The target is a bacterial anti-sigma factor antagonist.

Target sequence: MGAILNTTAFVSDKVQTNGDISVIKVKGYLDATTSEELDSKIDEMLKAKHFNIIVDLHEVEYVSSMGWGVFLSKIRDVRMNDGDLKLARMQPDVYEVYRVLEFELFLKSYDTLAEAIAGFSRNGHAIS

Starting antibody Fv, with heavy (H:) and light (L:) chains each numbered sequentially: VH: EVQLQQSGVELVRAGSSVKMSCKASGYTFTSYDMNWVKQRPGQGLEWIGYNNPRNGYATYNEKFKGKTTLTVDKSSNTAYMQLRSLTSEDSAVYFCARNGEPIILDAMEYWGQGTTLTVSS VL: DIQMTQIPSSLSASLGDRVSISCRASQDVYQFLNWYQQKPDGTIKLLIYFANKLLSGVPSRFSGSGSGTDYSLTISNLEQEDIATYFCQQNLSFPYTFGGGTKLEIK

Computed backbone of the complex, before any changes:
């Protein structure tokens, strides 16, 4: 069983950003096939000029090598367009991989969606 | 201990089909993907594809679509690879290889001993 | 497909030597690069994953390095048991692809 992808874009009234914030909610297993779907979804968002991306991993039980590869390969393009790709709400087992393999050197992660949204603040502070 | 025991040497005629096996033991069979890799004599390694034994779905290198069928039998903890319409280009050693734990990022940690296939005219 | 080019295709060295094997990818593989050892009897073992992480039980004389498109495997203090063919492999994207191999012989 693969992952289910749902995307919502919005303008936050809590932080100022350059463009909408898009949240991609992933559910299930980010295996090889669903990682390709996520890769395509992010490409669509970049073509549509959506550069403020949160990937919500709250319901993700597993991330394959290809899944991590999507995040690592896309972050460069996103940041070159003055955006960011942020991870949110990783389950403990997924977070262990993230921390032990030092993915925090490349990818920002947050415990809550609110914190991830606040991470787009111009001066690093949330407008609350 | 994790072990992958592959079926024995195959000598078959061109044009026929062959089905080889990879019997797994020492772990929960449905928890890890099983890869298949081809090595022709004196040549490098080619990834054929993998099965996800949880759902039985297979993913193939496009070069091997139509040539191969990858299946699993959960009740016997065995992965199978069938090759059809055999030619001399199919003569090779074929390995099964299991992914390691998620922390090693799907690297192929455990390998079978290989099955040698010789296709004769 | 991501092509993996290994250099050299073969090499001969003396016991105790330090050797390096180069692996170049046709595009950035973001350290999703593994190294395998195939002994003369045909058995294959994983040595290194994620470019530079040594698998448990592999001797510390093996090390990996690199980023982007350029990676290497280094073997220090060569021992007789290191006679093997070494393969790099990317697992960033399908199809997974291997380098052509490097056959190591000891004089």
């Amino acid at each position: 069983m693969g992952a289910i992808l749902n995307t919502t874009a919005f303008v936050s009234d809590k932080v100022q950003t350059n463009g909408d914030i898009s949240v991609i909610k992933v559910k299930g297993y980010l295996d090889a096939t669903t990682s390709e779907e996520l890769d395509s979804k992010i490409d669509e968002m970049l073509k549509a000029k959506h550069f403020n991306i949160i990937v919500d991993l709250h319901e993700v039980e597993y991330v394959s090598s290809m899944g991590w590869g999507v995040f690592l390969s896309k972050i460069r393009d996103v940041r070159m367009n003055d955006g960011d790709l942020k991870l949110a709400r990783m389950q403990p087992d997924v977070y262990e991989v993230y921390r032990v393999l030092e993915f925090e050197l490349f990818l920002k992660s947050y415990d809550t969606l609110a914190e991830a949204i606040a991470g787009f603040s111009r001066n690093g502070h949330a407008i609350s | 201990e994790v072990q992958l025991q592959q079926s024995g040497v195959e000598l078959v005629r061109a044009g026929s089909s062959v089905k080889m096996s990879c019997k797994a033991s020492g772990y929960t069979f449905t928890s890890y993907d099983m890869n298949w890799v081809k090595q022709r004599p004196g040549q490098g390694l080619e990834w054929i594809g993998y099965n996800n034994p949880r759902n039985g779905y297979a993913t193939y290198n496009e070069k091997f679509k139509g040539k191969t069928t990858l299946t699993v039998d959960k009740s016997s903890n065995t992965a199978y690879m069938q090759l059809r319409s055999l030619t001399s280009e199919d003569s090779a050693v074929y390995f099964c290889a299991r992914n390691g734990e998620p922390i090693i990022l799907d690297a192929m940690e455990y390998w079978g001993q290989g099955t040698t296939l010789t296709v004769s005219s | 497909d991501i092509q993996m080019t290994q250099i050299p295709s073969s090499l001969s060295a003396s016991l105790g030597d330090r050797v390096s094997i180069s692996c170049r990818a046709s595009q950035d593989v973001y350290q999703f690069l593994n190294w395998y050892q195939q002994k003369p009897d045909g058995t294959i073992k994983l040595l290194i994953y994620f470019a530079n992480k040594l698998l448990s039980g592999v001797p510390s004389r093996f090390s990996g390095s690199g980023s982007g498109t350029d990676y290497s495997l280094t073997i220090s203090n060569l021992e007789q048991e290191d006679i093997a063919t070494y393969f790099c492999q990317q697992n960033l994207s399908f199809p997974y692809t291997f380098g052509g191999g490097t056959k190591l012989e000891i004089k």

All structures and binding changes here are computed predictions, not measurements.

Does H:L105R make the antibody stick better to the target? No, predicted binding is far worse. The leucine, in CDR-H3, rests against L101 and F103 (residues without a prefix are the target's). The mutant has no reliable pose to inspect, but a charged arginine probably suits this greasy patch poorly. The starting sequence remains the working design.

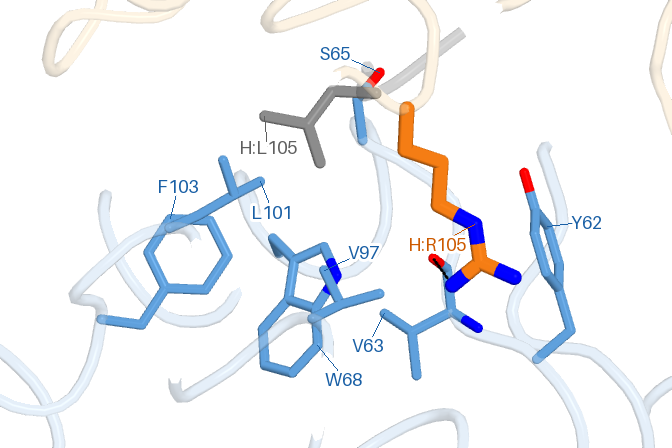
H:L105R near L101 and F103, with the old side chain in gray, the new one in orange and target residues in blue. These views use one predicted model apiece and draw its polar contacts as dashes; the discussion ignores those that don't recur across predictions.

Is L:K53S likely to strengthen binding? No, it is predicted to weaken it greatly. This CDR-L2 lysine only grazes L101 and E102, and the serine version cannot be placed with confidence. Losing a positive charge near E102 might matter, but such faint contacts do not explain so large a drop.

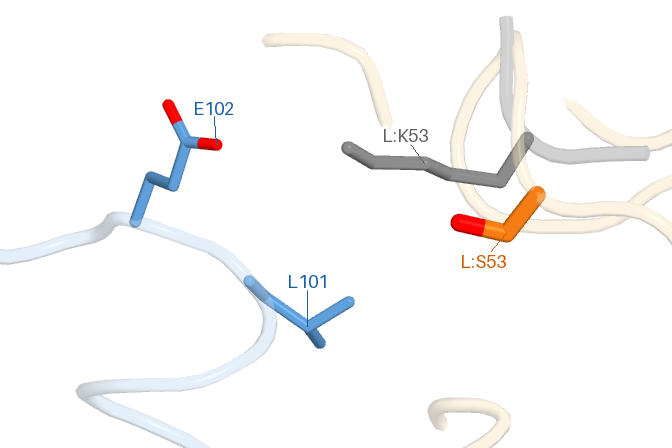
L:K53S beside L101 and E102.

Does the H:D106E mutant bind more tightly than the working design? No, far less tightly in the model. The CDR-H3 aspartate hydrogen-bonds to Y62 and to both the side chain and backbone of S65. Glutamate keeps the charge but yields no dependable pose, suggesting that one extra carbon puts the carboxylate out of register with these partners.

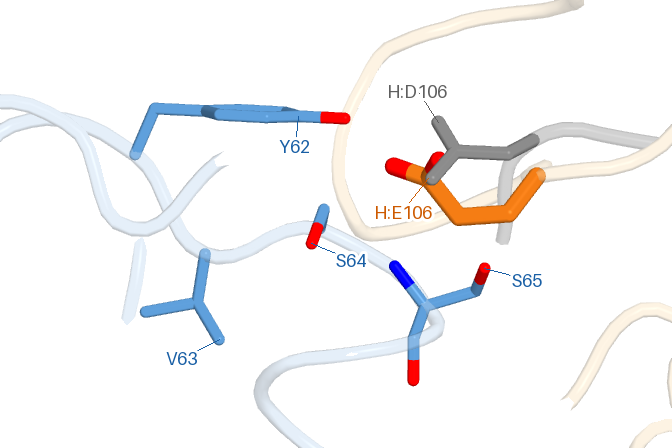
H:D106E overlaid on the working design's pose, near Y62, S64 and S65.

Would L:F32W+L:L92V improve the antibody's hold? No, computed binding falls sharply. L:F32 in CDR-L1 lies against S65, W68, G69 and L72 on a target helix, while L:L92 in CDR-L3 covers G69. How the new pair would sit is unclear. A larger ring may crowd the helix, or a shorter valine may uncover the glycine, but their effects cannot be separated.

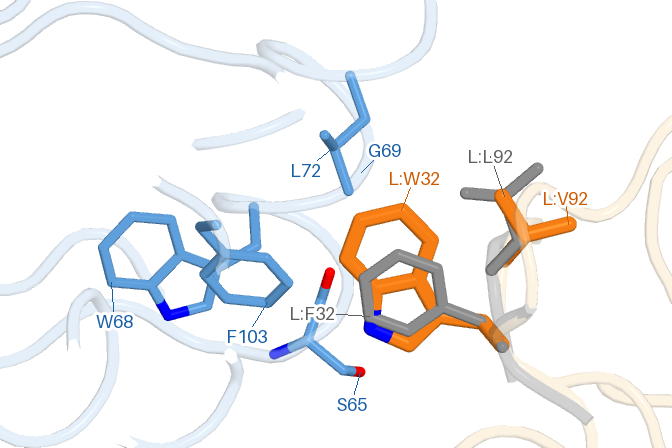
L:F32W+L:L92V overlaid on the working design's pose, by S65, W68, G69 and L72.

Is stronger binding likely with L:F50Y? No, the prediction is much weaker binding. The CDR-L2 phenylalanine meets the target's F103, one nonpolar ring against another. The mutant's placement is uncertain, though the added hydroxyl may lack room or a hydrogen-bonding partner.

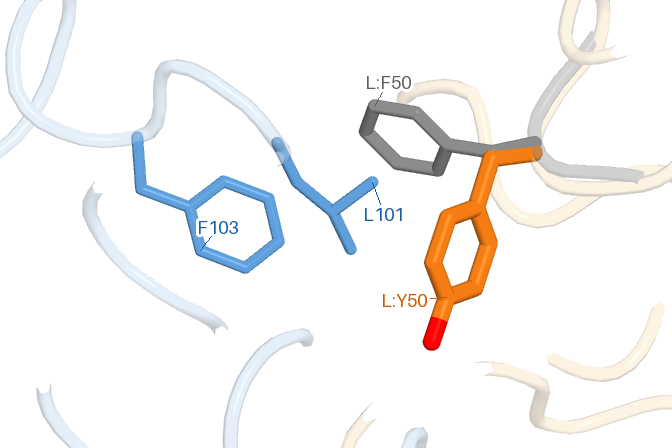
L:F50Y overlaid on the working design's pose, next to L101 and F103.

Does H:Y50N+L:N91K give a tighter complex than the working design? No, a far looser one is predicted, with no trustworthy arrangement. H:Y50 in CDR-H2 leans on A32, and L:N91 in CDR-L3 hydrogen-bonds to S65 through its own backbone. Asparagine gives up the ring's broad surface, while lysine could keep the backbone bond but brings a long, charged side chain close to the interface. Either could be responsible.

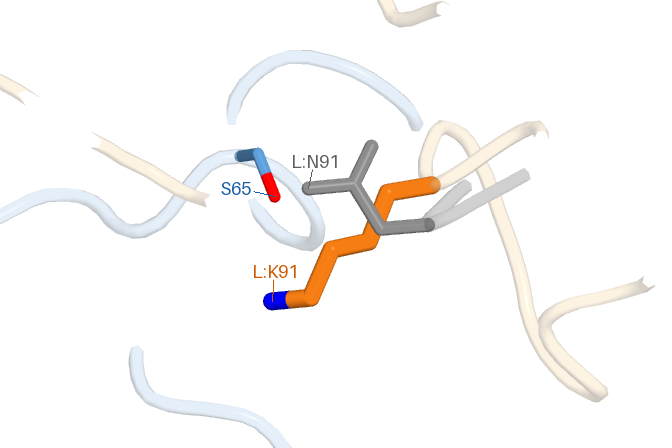
L:N91K near S65.

Does L:F32Y help the antibody stick? No, modelled binding is much worse, and no convincing pose emerges. Tyrosine adds only a hydroxyl to the ring that touches S65, W68, G69 and L72. Together with the earlier tryptophan mutant, this suggests a snug site with little tolerance for extra bulk or polarity.

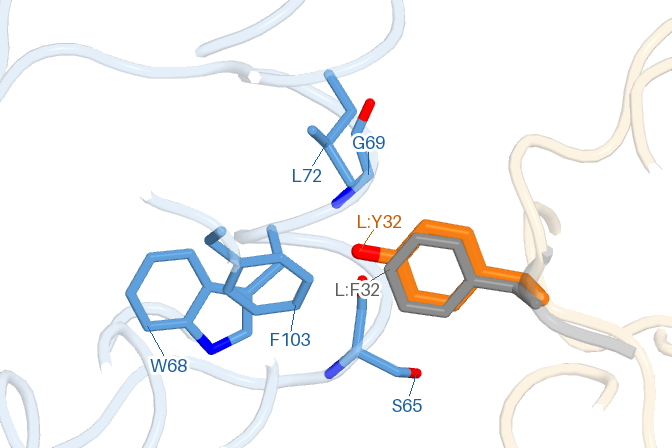
L:F32Y overlaid on the working design's pose, among S65, W68, G69 and L72.

Is L:Y30K likely to reinforce the interaction? No, it is expected to weaken it severely. The CDR-L1 tyrosine lies across L72, S73 and R76. The lysine's contacts cannot be established, but it would cover L72 less well and bring a positive charge toward R76, which forms a salt bridge with nearby L:D28.

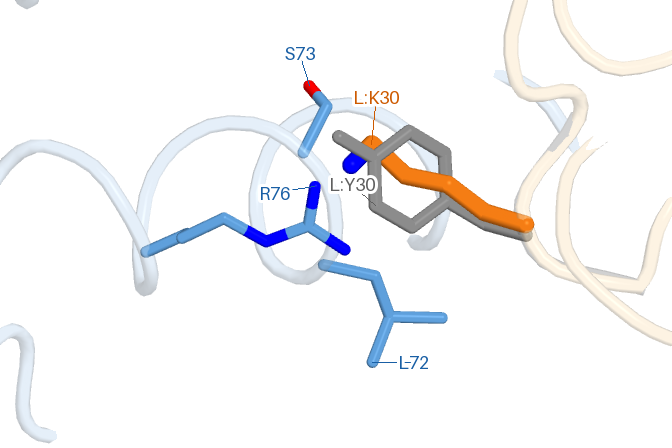
L:Y30K overlaid on the working design's pose, by L72, S73 and R76.

Does the H:I103W mutant hold on more tightly than the working design? No, far less tightly, by prediction. This CDR-H3 isoleucine nestles against V97 and V100 on another target helix. Tryptophan is also hydrophobic but leaves the complex without a credible pose, so its size is the likely problem.

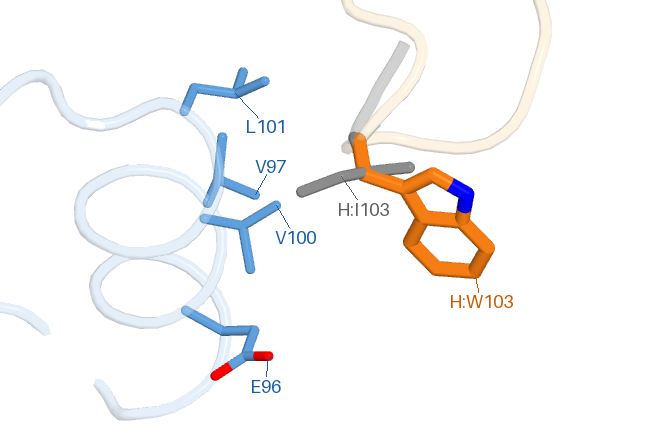
H:I103W near E96, V97, V100 and L101.

Does L:Y49W+L:F94L make for better binding? No, the computed result is far worse. Framework residue L:Y49 only brushes L101, while L:F94 in CDR-L3 contacts A32 and M66. With the mutant's position unresolved, the contacts cannot show whether the bulkier framework ring or the change to leucine is at fault.

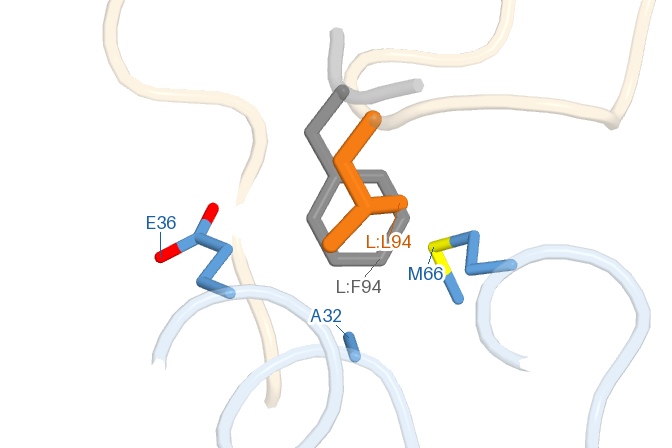
L:F94L near A32, E36 and M66.

Is H:L105P+L:Y30V likely to strengthen binding? No, a steep loss is predicted, without a reliable picture of the complex. Proline removes the leucine that reaches L101 and F103 and may distort CDR-H3. Valine may be too short to replace the tyrosine over L72 and S73. The pairing leaves each one's share unknown.

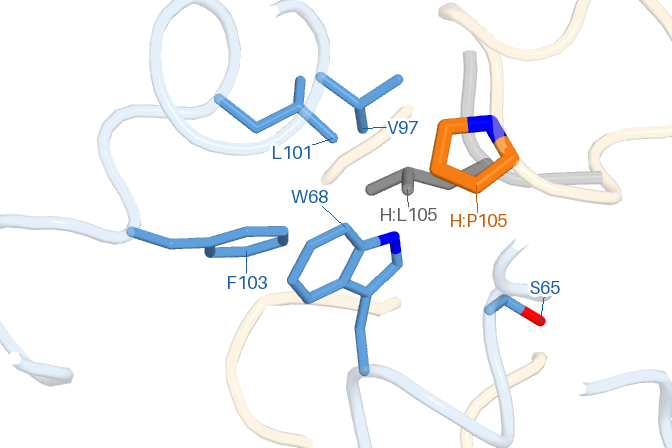
H:L105P near W68, L101 and F103.

Does H:N55M+L:F94V bind more tightly than the working design? Yes, the model has it binding more tightly. In CDR-H2, an asparagine that hardly reaches M1 becomes a methionine that settles against it. L:V94 keeps the phenylalanine's contact with M66 but loses A32. Elsewhere, H:Y57 gains a hydrogen bond to D31, and H:D106 loses its bond to the S65 side chain. The added nonpolar contact plausibly helps, though neither substitution can be credited alone. Both enter the working design.

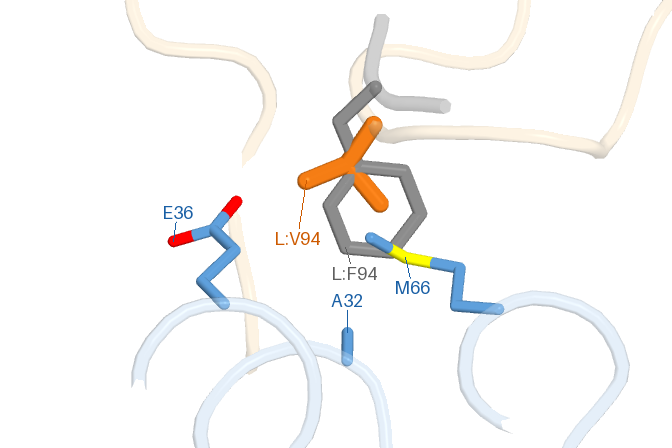
L:F94V beside A32, E36 and M66.

Does L:Y30L make the antibody stick better? Yes, predicted binding improves. In the current working design, the tyrosine touches L72, S73 and R76 and also hydrogen-bonds to R76. Leucine keeps L72 and S73 while giving up R76 entirely. Fewer contacts do not readily explain a gain, but an uncharged, medium-sized side chain may fit against L72 better than tyrosine or lysine does. The substitution is kept.

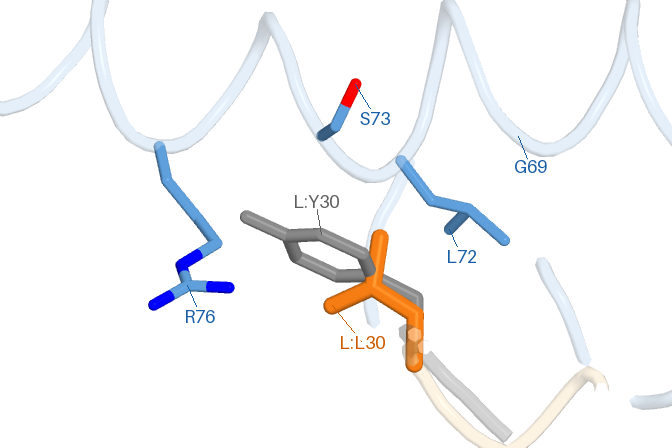
L:Y30L alongside L72, S73 and R76.

Is H:I103T likely to strengthen the interaction? Yes, the computation favors it. Threonine preserves the isoleucine's contacts with V97 and V100 and adds E96. Meanwhile H:L105 picks up S65, and L:V94 now reaches A32. A smaller branched residue may let the antibody seat more closely, consistent with tryptophan's poor showing here, and its hydroxyl may suit the polar edge by E96. It joins the working design.

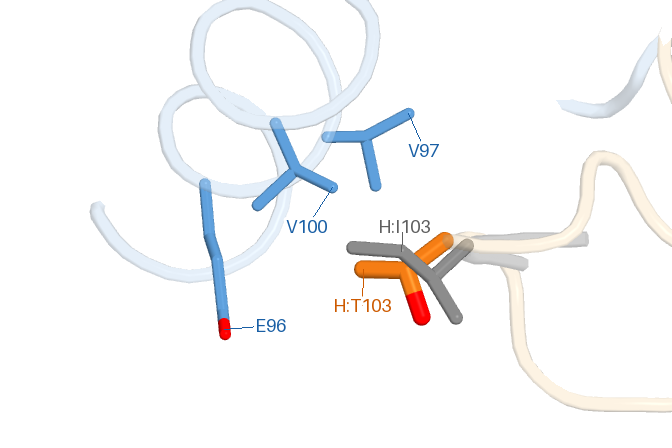
H:I103T against E96, V97 and V100.

Does the H:T103G+L:L92W mutant bind more tightly than the working design? No, it is predicted to bind far less tightly, and its pose is in doubt. Glycine removes the side chain touching E96, V97 and V100 and may loosen the loop. Tryptophan puts a large ring where leucine already meets G69. Either change, or both, could account for the loss.

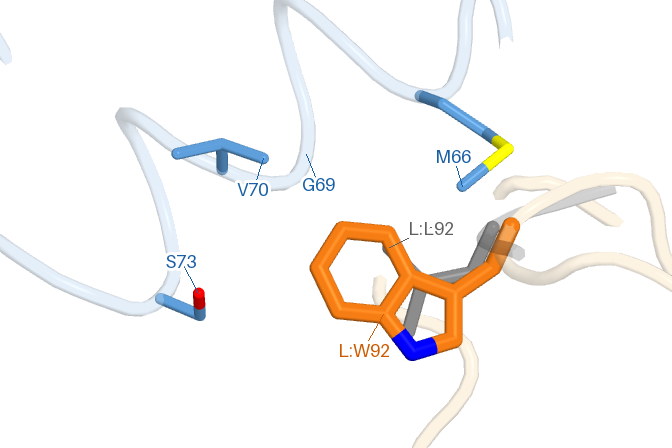
L:L92W near M66, G69, V70 and S73.

Does L:V94Q improve the antibody's grip? No, modelled binding is worse. Valine touches both A32 and M66, whereas glutamine keeps only M66. H:Y50 also loses its contact with A32 and its hydrogen bond to that residue's backbone. The longer, polar side chain seems to unsettle the spot where both antibody chains meet A32, so valine stays.

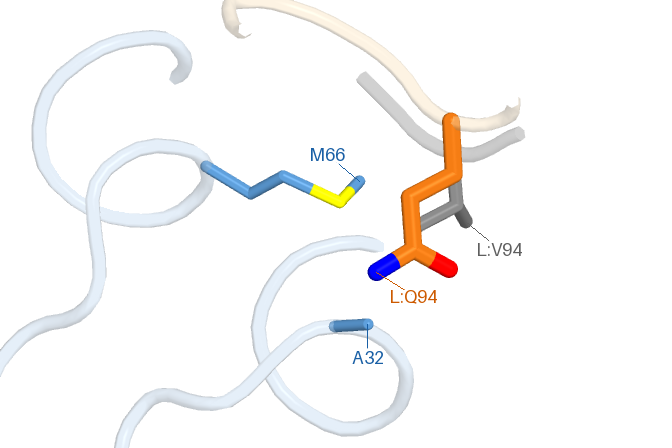
L:V94Q next to A32 and M66.

Which design comes out best overall? It is the one carrying H:N55M+H:I103T+L:Y30L+L:F94V, with a confidently modelled interface and far better predicted binding than the start.

Final sequence: VH: EVQLQQSGVELVRAGSSVKMSCKASGYTFTSYDMNWVKQRPGQGLEWIGYNNPRMGYATYNEKFKGKTTLTVDKSSNTAYMQLRSLTSEDSAVYFCARNGEPTILDAMEYWGQGTTLTVSS VL: DIQMTQIPSSLSASLGDRVSISCRASQDVLQFLNWYQQKPDGTIKLLIYFANKLLSGVPSRFSGSGSGTDYSLTISNLEQEDIATYFCQQNLSVPYTFGGGTKLEIK

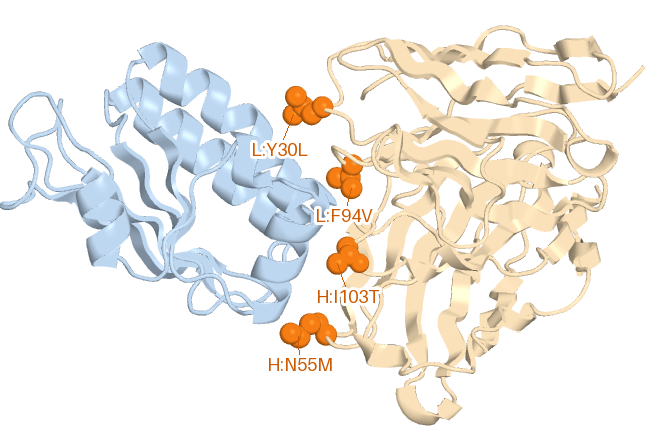
The whole final complex, with the target in pale blue, the antibody in pale orange and side chains that differ from the start as orange spheres.

What does this target want from a binder? The predictions favor closely fitting nonpolar side chains around a few polar anchors. L:F32 and L:L92 cover the helix around G69, while H:L105 and L:F50 meet the patch formed by L101 and F103. Both phenylalanines are best left without a hydroxyl. The polar anchors are the short aspartate H:D106, bonding to Y62 and the S65 backbone, the L:N91 backbone bond to S65, and the L:D28 salt bridge with R76. In CDR-H2, H:Y50 and H:Y57 hydrogen-bond to the A32 backbone and D31, and H:R54 to Y29.

Moderate size is favored elsewhere: leucine at L:30 against L72, threonine at H:103 against E96, V97 and V100, and, as a pair, valine at L:94 by M66 with methionine at H:55 by M1. The predictions argue against positive charge at H:105 or L:30, a large ring at H:103, glutamate at H:106, glutamine at L:94, and trading L:K53 for serine, however light its contact appears.